Nanobody edits against a four helix bundle protein from the Parcubacteria group

The target, a Parcubacteria four helix bundle protein: MRRYSLGVKIDSLFADIIELISMAQFSAKEERPQTLARAITKNDCLKSMLYVLFELKGIEEKHFLELAQKIEEIGRILYGWKNQAGKPFDFTQGKQNRPKSE

The starting nanobody, numbered sequentially along its chain: QVQLQESGGGLVQPGGSLRLSCAASGLTSGYYVYSWYRQAPGKERELVATTNNLSGDTQYADSVKGRFTISRDNAKNTVSLQMNSLKPEDTAVYYCNLKDYDYDTETDYWGQGTQVTVSS

The two are predicted to dock like this:
């Protein structure tokens, strides 16, 4: 059984992701997408480790499902932020599409 | 169905203050950017201020820095614009915008606008 060493790895990946998010917050604009890409990679690895932990019966199904949902939410948020970080805001002239409601 | 509702516009004297609010409904999990835009008569719509639902970073047009403050209440999905030291050139219709970033796509949602008039 290797579930305690998988648990340590999972904790380490969460800490890595938190650190990378903090670094992205303070990064130069040019570096932010790369930092976010690193966070996305860690989140994908975290997802894989969580599946292995579940297969080894190191985590109950309820807790697995809760964590898996959080990992998916984090992934969506990180990807969205990386997408936005490559598109700087235009304060000089903002021509904006104005979709009609309904 | 994301919907945005602005409030708080009105008539104010130069040097006065107003607080605009924008309530968002129909949101799901994701990365969102909230922006205030304004459009004065005969001018193109311009970006005034922006923030997001993750880091809370803010950015402002040079013309409003130090006078306007954007803030967000995550629990209520509300974004606000505190406008201080108002000038006649701030007169415009103010629009709330939400941009939903979902992986490789982005979708804009707009409110109907609220009039701000700064006049003696």
């Amino acid at each position: 059984m290797r579930r305690y060493s998988l648990g340590v790895k999972i904790d380490s990946l969460f800490a890595d992701i938190i650190e990378l998010i903090s670094m992205a917050q303070f990064s130069a604009k040019e570096e932010r997408p790369q930092t976010l890409a690193r966070a996305i990679t860690k989140n994908d690895c975290l997802k894989s480790m969580l599946y292995v932990l579940f297969e080894l019966k190191g985590i109950e199904e309820k807790h697995f499902l809760e964590l898996a949902q959080k990992i998916e939410e984090i992934g969506r948020i990180l990807y969205g932020w990386k997408n936005q970080a490559g598109k700087p805001f235009d304060f000089t002239q903002g021509k904006q599409n104005r979709p009609k409601s309904e | 169905q994301v919907q945005l509702q602005e409030s708080g516009g009105g008539l104010v004297q130069p040097g006065g203050s107003l607080r605009l609010s924008c309530a968002a409904s129909g949101l799901t999990s994701g990365y969102y950017v909230y922006s205030w835009y304004r459009q004065a008569p005969g001018k193109e719509r311009e970006l005034v201020a922006t923030t997001n639902n993750l880091s809370g970073d803010t950015q402002y047009a040079d013309s409003v820095k130090g006078r306007f403050t954007i803030s967000r209440d995550n629990a209520k999905n509300t974004v606000s614009l505190q406008m201080n030291s108002l000038k006649p050139e701030d007169t415009a219709v103010y629009y709330c915008n939400l941009k939903d970033y979902d992986y490789d796509t982005e979708t804009d949602y707009w409110g109907q606008g609220t009039q701000v008039t700064v006049s003696s």

All structures and binding outcomes here were computed from modelled complexes, and none was measured.

The E106W variant was predicted to perform on par with the starting design, which stayed the baseline. In the binder's CDR3, E106 had formed a salt bridge with target K87. Tryptophan instead lay against target R98 and P99 in a shifted pose, perhaps offsetting the lost charge pair.

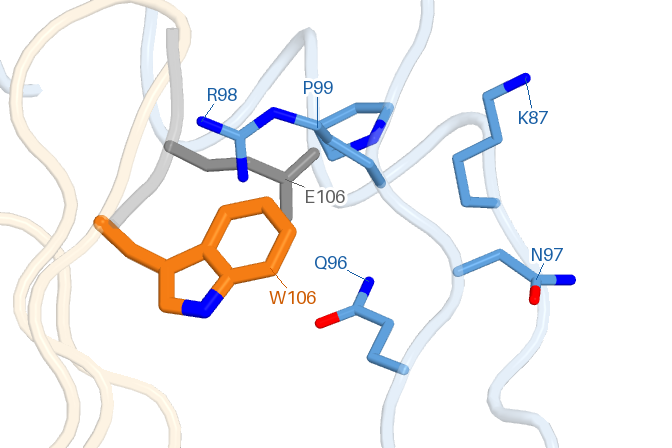
E106W near target K87, R98 and P99, with the old side chain gray, the new one orange and target residues blue. The close-ups each come from a single predicted structure, whose polar contacts are dashed; the text goes by what most predictions agree on, which may be fewer bonds.

Y31N+Y103G appeared to lower predicted affinity. In CDR1, Y31 had covered target G80, W81 and Q84, whereas asparagine reached only W81 and the G80 backbone. In CDR3, glycine exchanged Y103's side-chain contacts with target E72, R76 and Y79 for backbone hydrogen bonds to R76 and G80. These probably could not repay the lost aromatic surface.

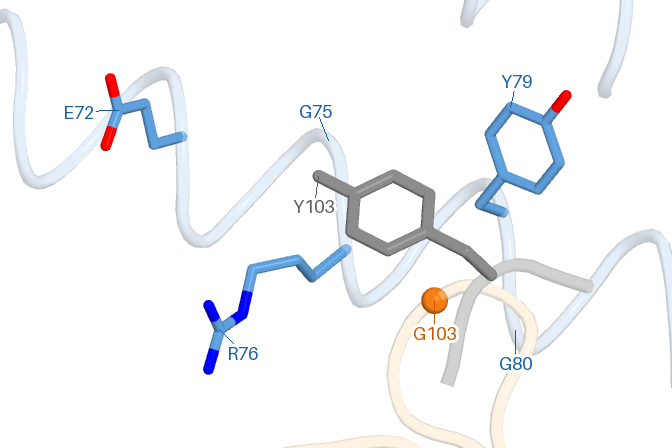
Y103G near target E72, R76, Y79 and G80.

For Y101V+D104E, expected binding was far weaker than the baseline's. In CDR3, Y101 had rested against target G80, N83 and Q84, while D104 only grazed N83. The variant could not be placed reliably, so its contacts were unknown.

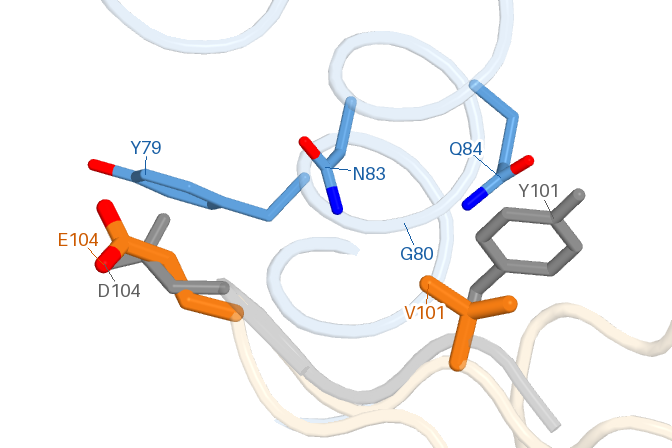
Y101V+D104E near target G80, N83 and Q84.

Predicted binding after Y101V alone was also far worse, again without a dependable pose. This edit was therefore sufficient for the collapse. Glycine leaves an open patch on a helix, and short, branched valine probably could not cover target G80 as a flat ring did.

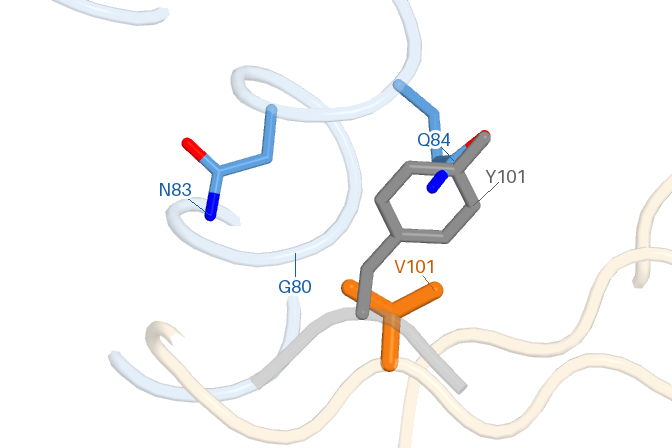
Y101V near target G80, N83 and Q84.

Against the baseline, G30Y+Y101N lost heavily on predicted affinity. G30 in CDR1 had only brushed target I77, and no trustworthy complex emerged. Removing the ring at binder position 101 was the likely cause, although crowding by the new tyrosine could not be excluded.

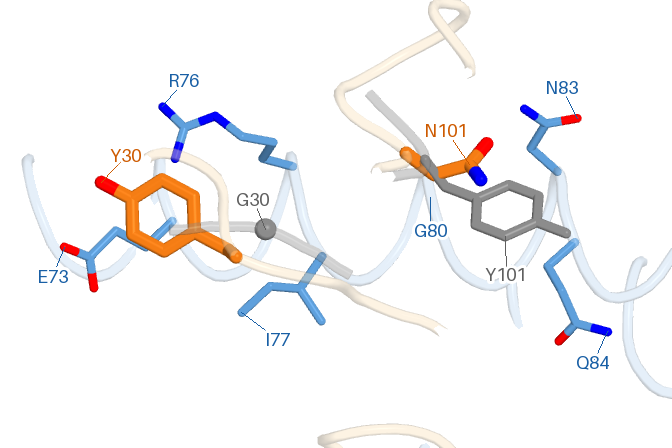
G30Y+Y101N laid onto the earlier design's pose, near target I77, G80, N83 and Q84.

The Y31F+Y103R variant performed better in the predictions and became the baseline. F31 still covered target G80, W81 and Q84 without tyrosine's hydrogen bond to Q84, suggesting that the ring mattered more than the hydroxyl. R103 gave up contacts with target E72, R76 and N83 but lay along Y79 and hydrogen bonded to it, while the binder's D102 backbone picked up N83. Neither edit could be credited separately.

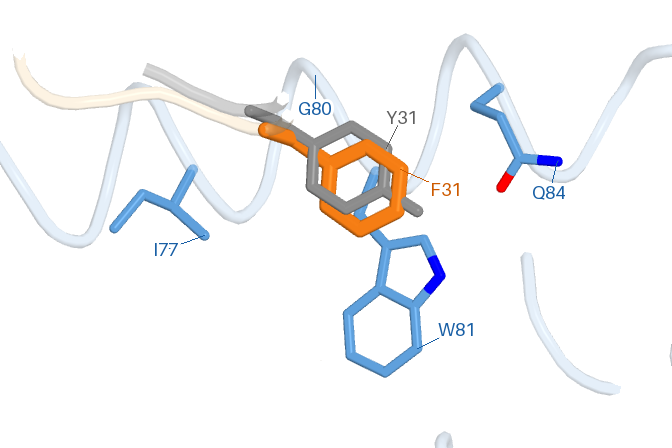
Y31F near target G80, W81 and Q84.

F31R+Y101F seemed to leave predicted affinity far lower, with no reliable pose. Both original rings had met target G80 and Q84. Arginine may have suited the largely nonpolar patch by W81 poorly, or binder position 101 may have needed its hydroxyl. The paired edits left this unresolved.

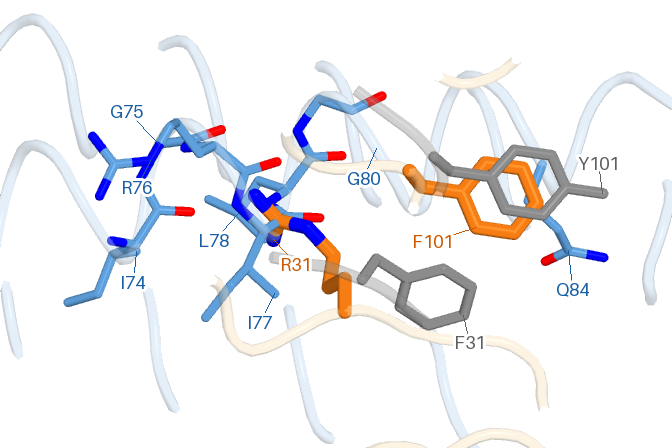
F31R+Y101F laid onto the earlier design's pose, near target I77, G80 and Q84.

With S29T+T105S, binding was expected to be stronger, and both edits were carried forward. In CDR1, S29 had touched target E73 and hydrogen bonded to R76. T29 kept E73, bonded to R76 through its own backbone and also reached I77, plausibly with its extra methyl group. In CDR3, S105 preserved the backbone bond to target N83. The I77 contact might explain the gain, but the edits were not separated.

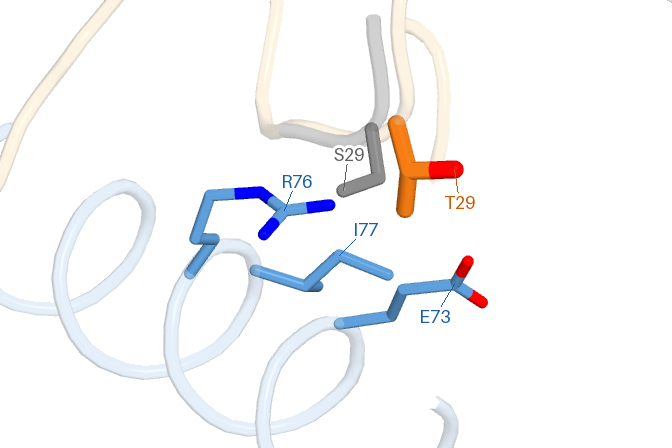
S29T near target E73, R76 and I77.

Modelled binding after F31N+D102Q was worse than the baseline's. Q102 retained the CDR3 backbone bond to target N83. N31 stayed by target G80 and W81, bonding to the G80 backbone, but no longer reached Q84. New hydrogen bonds elsewhere, including binder N52 to target Q84, apparently did not make up for the missing ring.

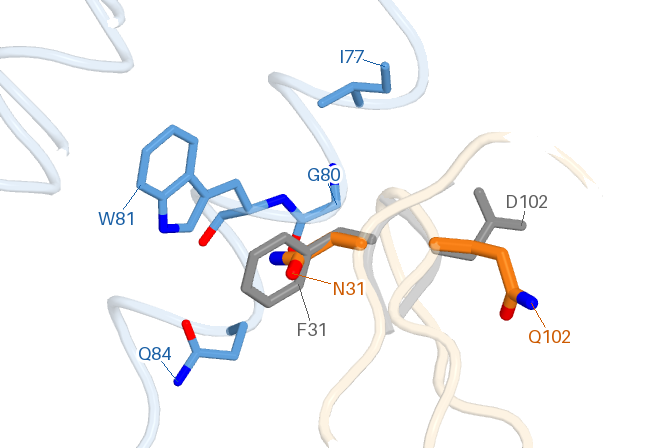
F31N+D102Q near target G80, W81 and Q84.

The T29D+Q59R variant lost to the baseline on predicted affinity. D29 dropped the contacts with target I77 and R76 and put a negative charge beside E73. In CDR2, Q59 had lain against target F91, whereas arginine met F89 and brought a positive charge near K29. Repulsion at either site could have contributed.

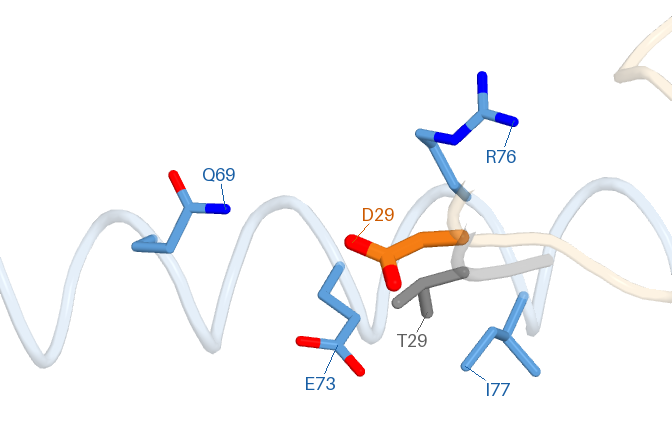
T29D near target E73, R76 and I77.

L54M+D57Y performed about level with the baseline in the predictions and was not kept. In CDR2, methionine preserved L54's contact with target W81 and added I77 and a backbone bond to Q25. Tyrosine gave up D57's salt bridge with target R32 and found no lasting partner. The pose shifted, and gains and losses may have cancelled.

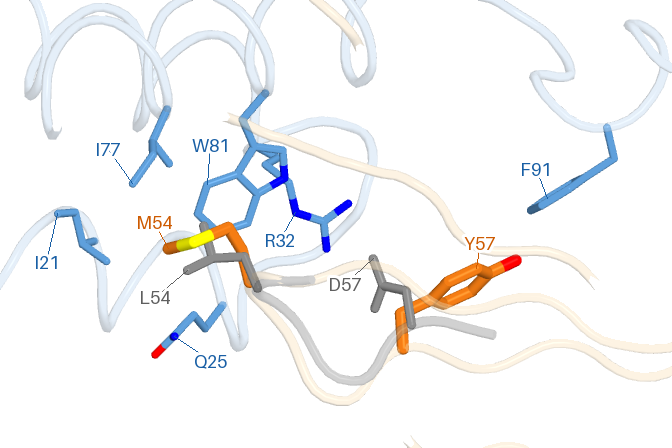
L54M+D57Y near target Q25, R32, I77 and W81.

Y101L+D102I appeared to reduce predicted affinity sharply, and the complex could not be modelled with confidence. The original CDR3 pair had supplied a ring against target G80, N83 and Q84 and a backbone bond to N83. As with valine, greasy bulk at binder position 101 seemed a poor substitute for tyrosine, though D102I may have added to the loss.

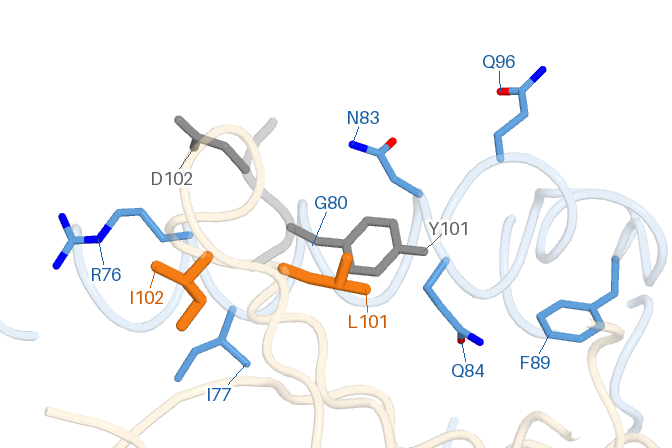
Y101L+D102I near target G80, N83 and Q84.

For F31T+T50Q, expected binding was weaker than the baseline's. Q50 in CDR2 touched target F89 as threonine had. T31 hydrogen bonded to the backbone of target I77 and W81 but lost Q84, and binder T29 lost target E73. A small polar residue again seemed unable to replace the ring.

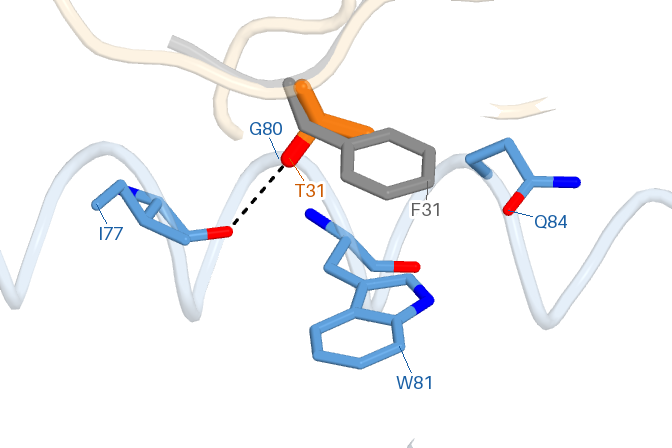
F31T near target I77, G80, W81 and Q84.

Binding after G30N+S105N was predicted to be worse. N30 merely skimmed target R76 and I77. The backbone bonds from binder positions 102 and 105 to target N83 both disappeared, although binder D104 gained a hydrogen bond to target Y79. A looser CDR3 hold on N83 was one plausible cause.

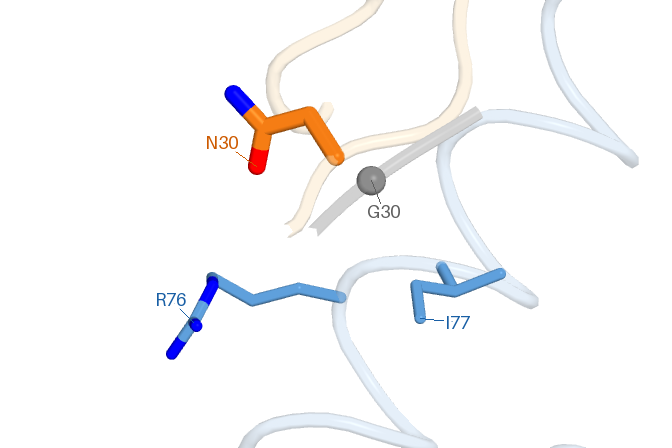
G30N near target R76 and I77.

Against the baseline, F31G lost by a wide margin on predicted affinity and yielded no credible pose. This lone edit removed the side chain covering target G80, W81 and Q84, giving the clearest evidence that it anchored the binder. Glycine may also have made CDR1 more flexible.

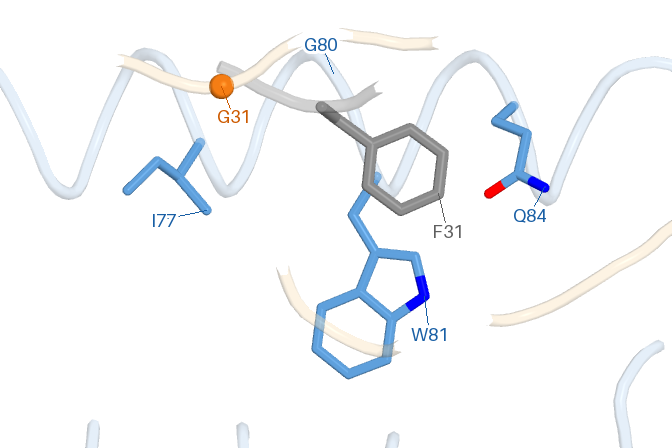
F31G near target G80, W81 and Q84.

The S55G variant was predicted to perform better and became the baseline. In CDR2, serine had only grazed target Q25 and W81, and glycine made no persistent contact. However, binder F31 and L54 both gained contact with target I77. Removing the side chain, or freeing the backbone, may have let these hydrophobic residues settle closer.

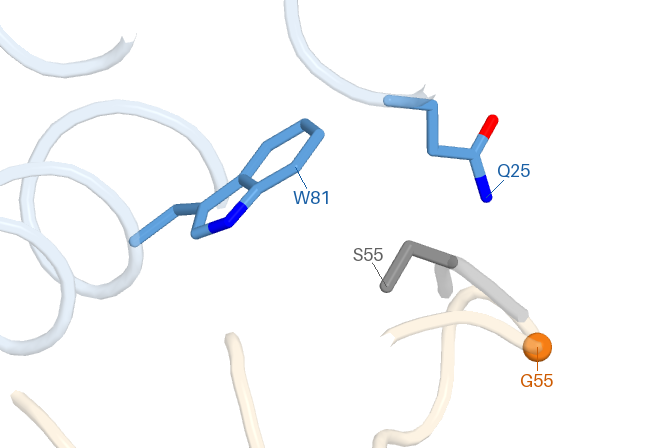
S55G near target Q25 and W81.

T29W+R103Y seemed to leave modelled affinity lower. W29 still touched target E73 and I77, but exchanged the backbone bond to R76 for a hydrogen bond to E73. Y103 lay against target Y79 as arginine had. These modest contact changes did not clearly explain the decline.

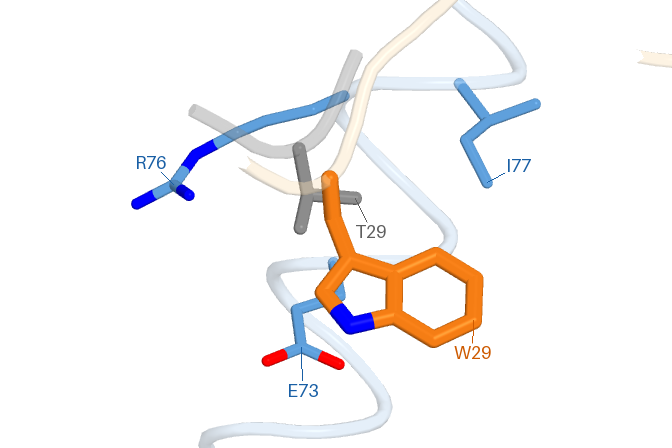
T29W near target E73, R76 and I77.

With L54F+D57R, binding was expected to be weaker than the baseline's. F54 kept target I77 but lost W81 and the backbone bond to Q25, and binder F31 lost I77. R57 bonded to the backbone of target Q25, but replaced the salt bridge to R32 with a like-charge pairing. Repulsion and a poorer fit around W81 were both plausible causes.

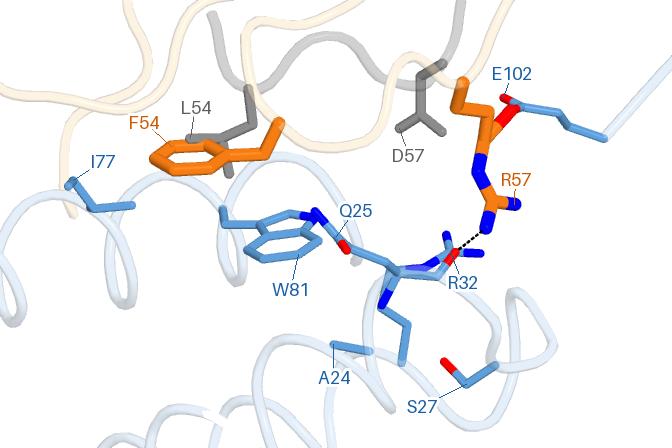
L54F+D57R near target Q25, R32, I77 and W81.

The best design overall carried S29T+Y31F+S55G+Y103R+T105S. It had a confidently modelled interface and was predicted to bind far better than the starting nanobody.

Its sequence was: QVQLQESGGGLVQPGGSLRLSCAASGLTTGFYVYSWYRQAPGKERELVATTNNLGGDTQYADSVKGRFTISRDNAKNTVSLQMNSLKPEDTAVYYCNLKDYDRDSETDYWGQGTQVTVSS

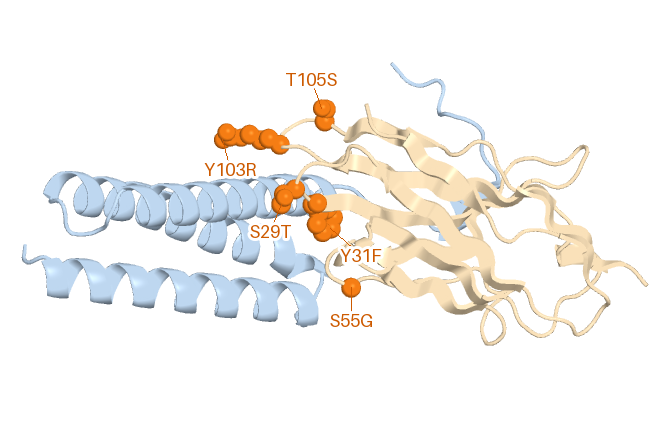
The whole final complex, with the target pale blue, the binder pale orange and side chains that differ from the start as orange spheres.

The predictions favored aromatic cover for the target helix around G80, W81, N83 and Q84, supplied by binder F31 and Y101. Position 31 accepted phenylalanine or tyrosine, while every variant with a small or charged residue there fared worse. Every variant lacking Y101 lost its pose, although only valine was tried alone.

Around that core, the predictions favored modest side chains at binder T29 and L54 against target I77, glycine at 55, and CDR3 backbone bonds from positions 102 and 105 to target N83. Binder R103 lay along target Y79, though its benefit was never isolated. Binder L47, T50, Q59 and A61 covered the target's F89 and F91 patch, which was little explored.

The acidic binder residues D57 and E106 complemented target R32 and K87, but each salt bridge was lost in a variant that tied, so neither appeared essential. On evidence from paired edits, the predictions argued against large rings at binder positions 29 and 54, negative charge beside target E73, and positive charge beside target K29 or R32.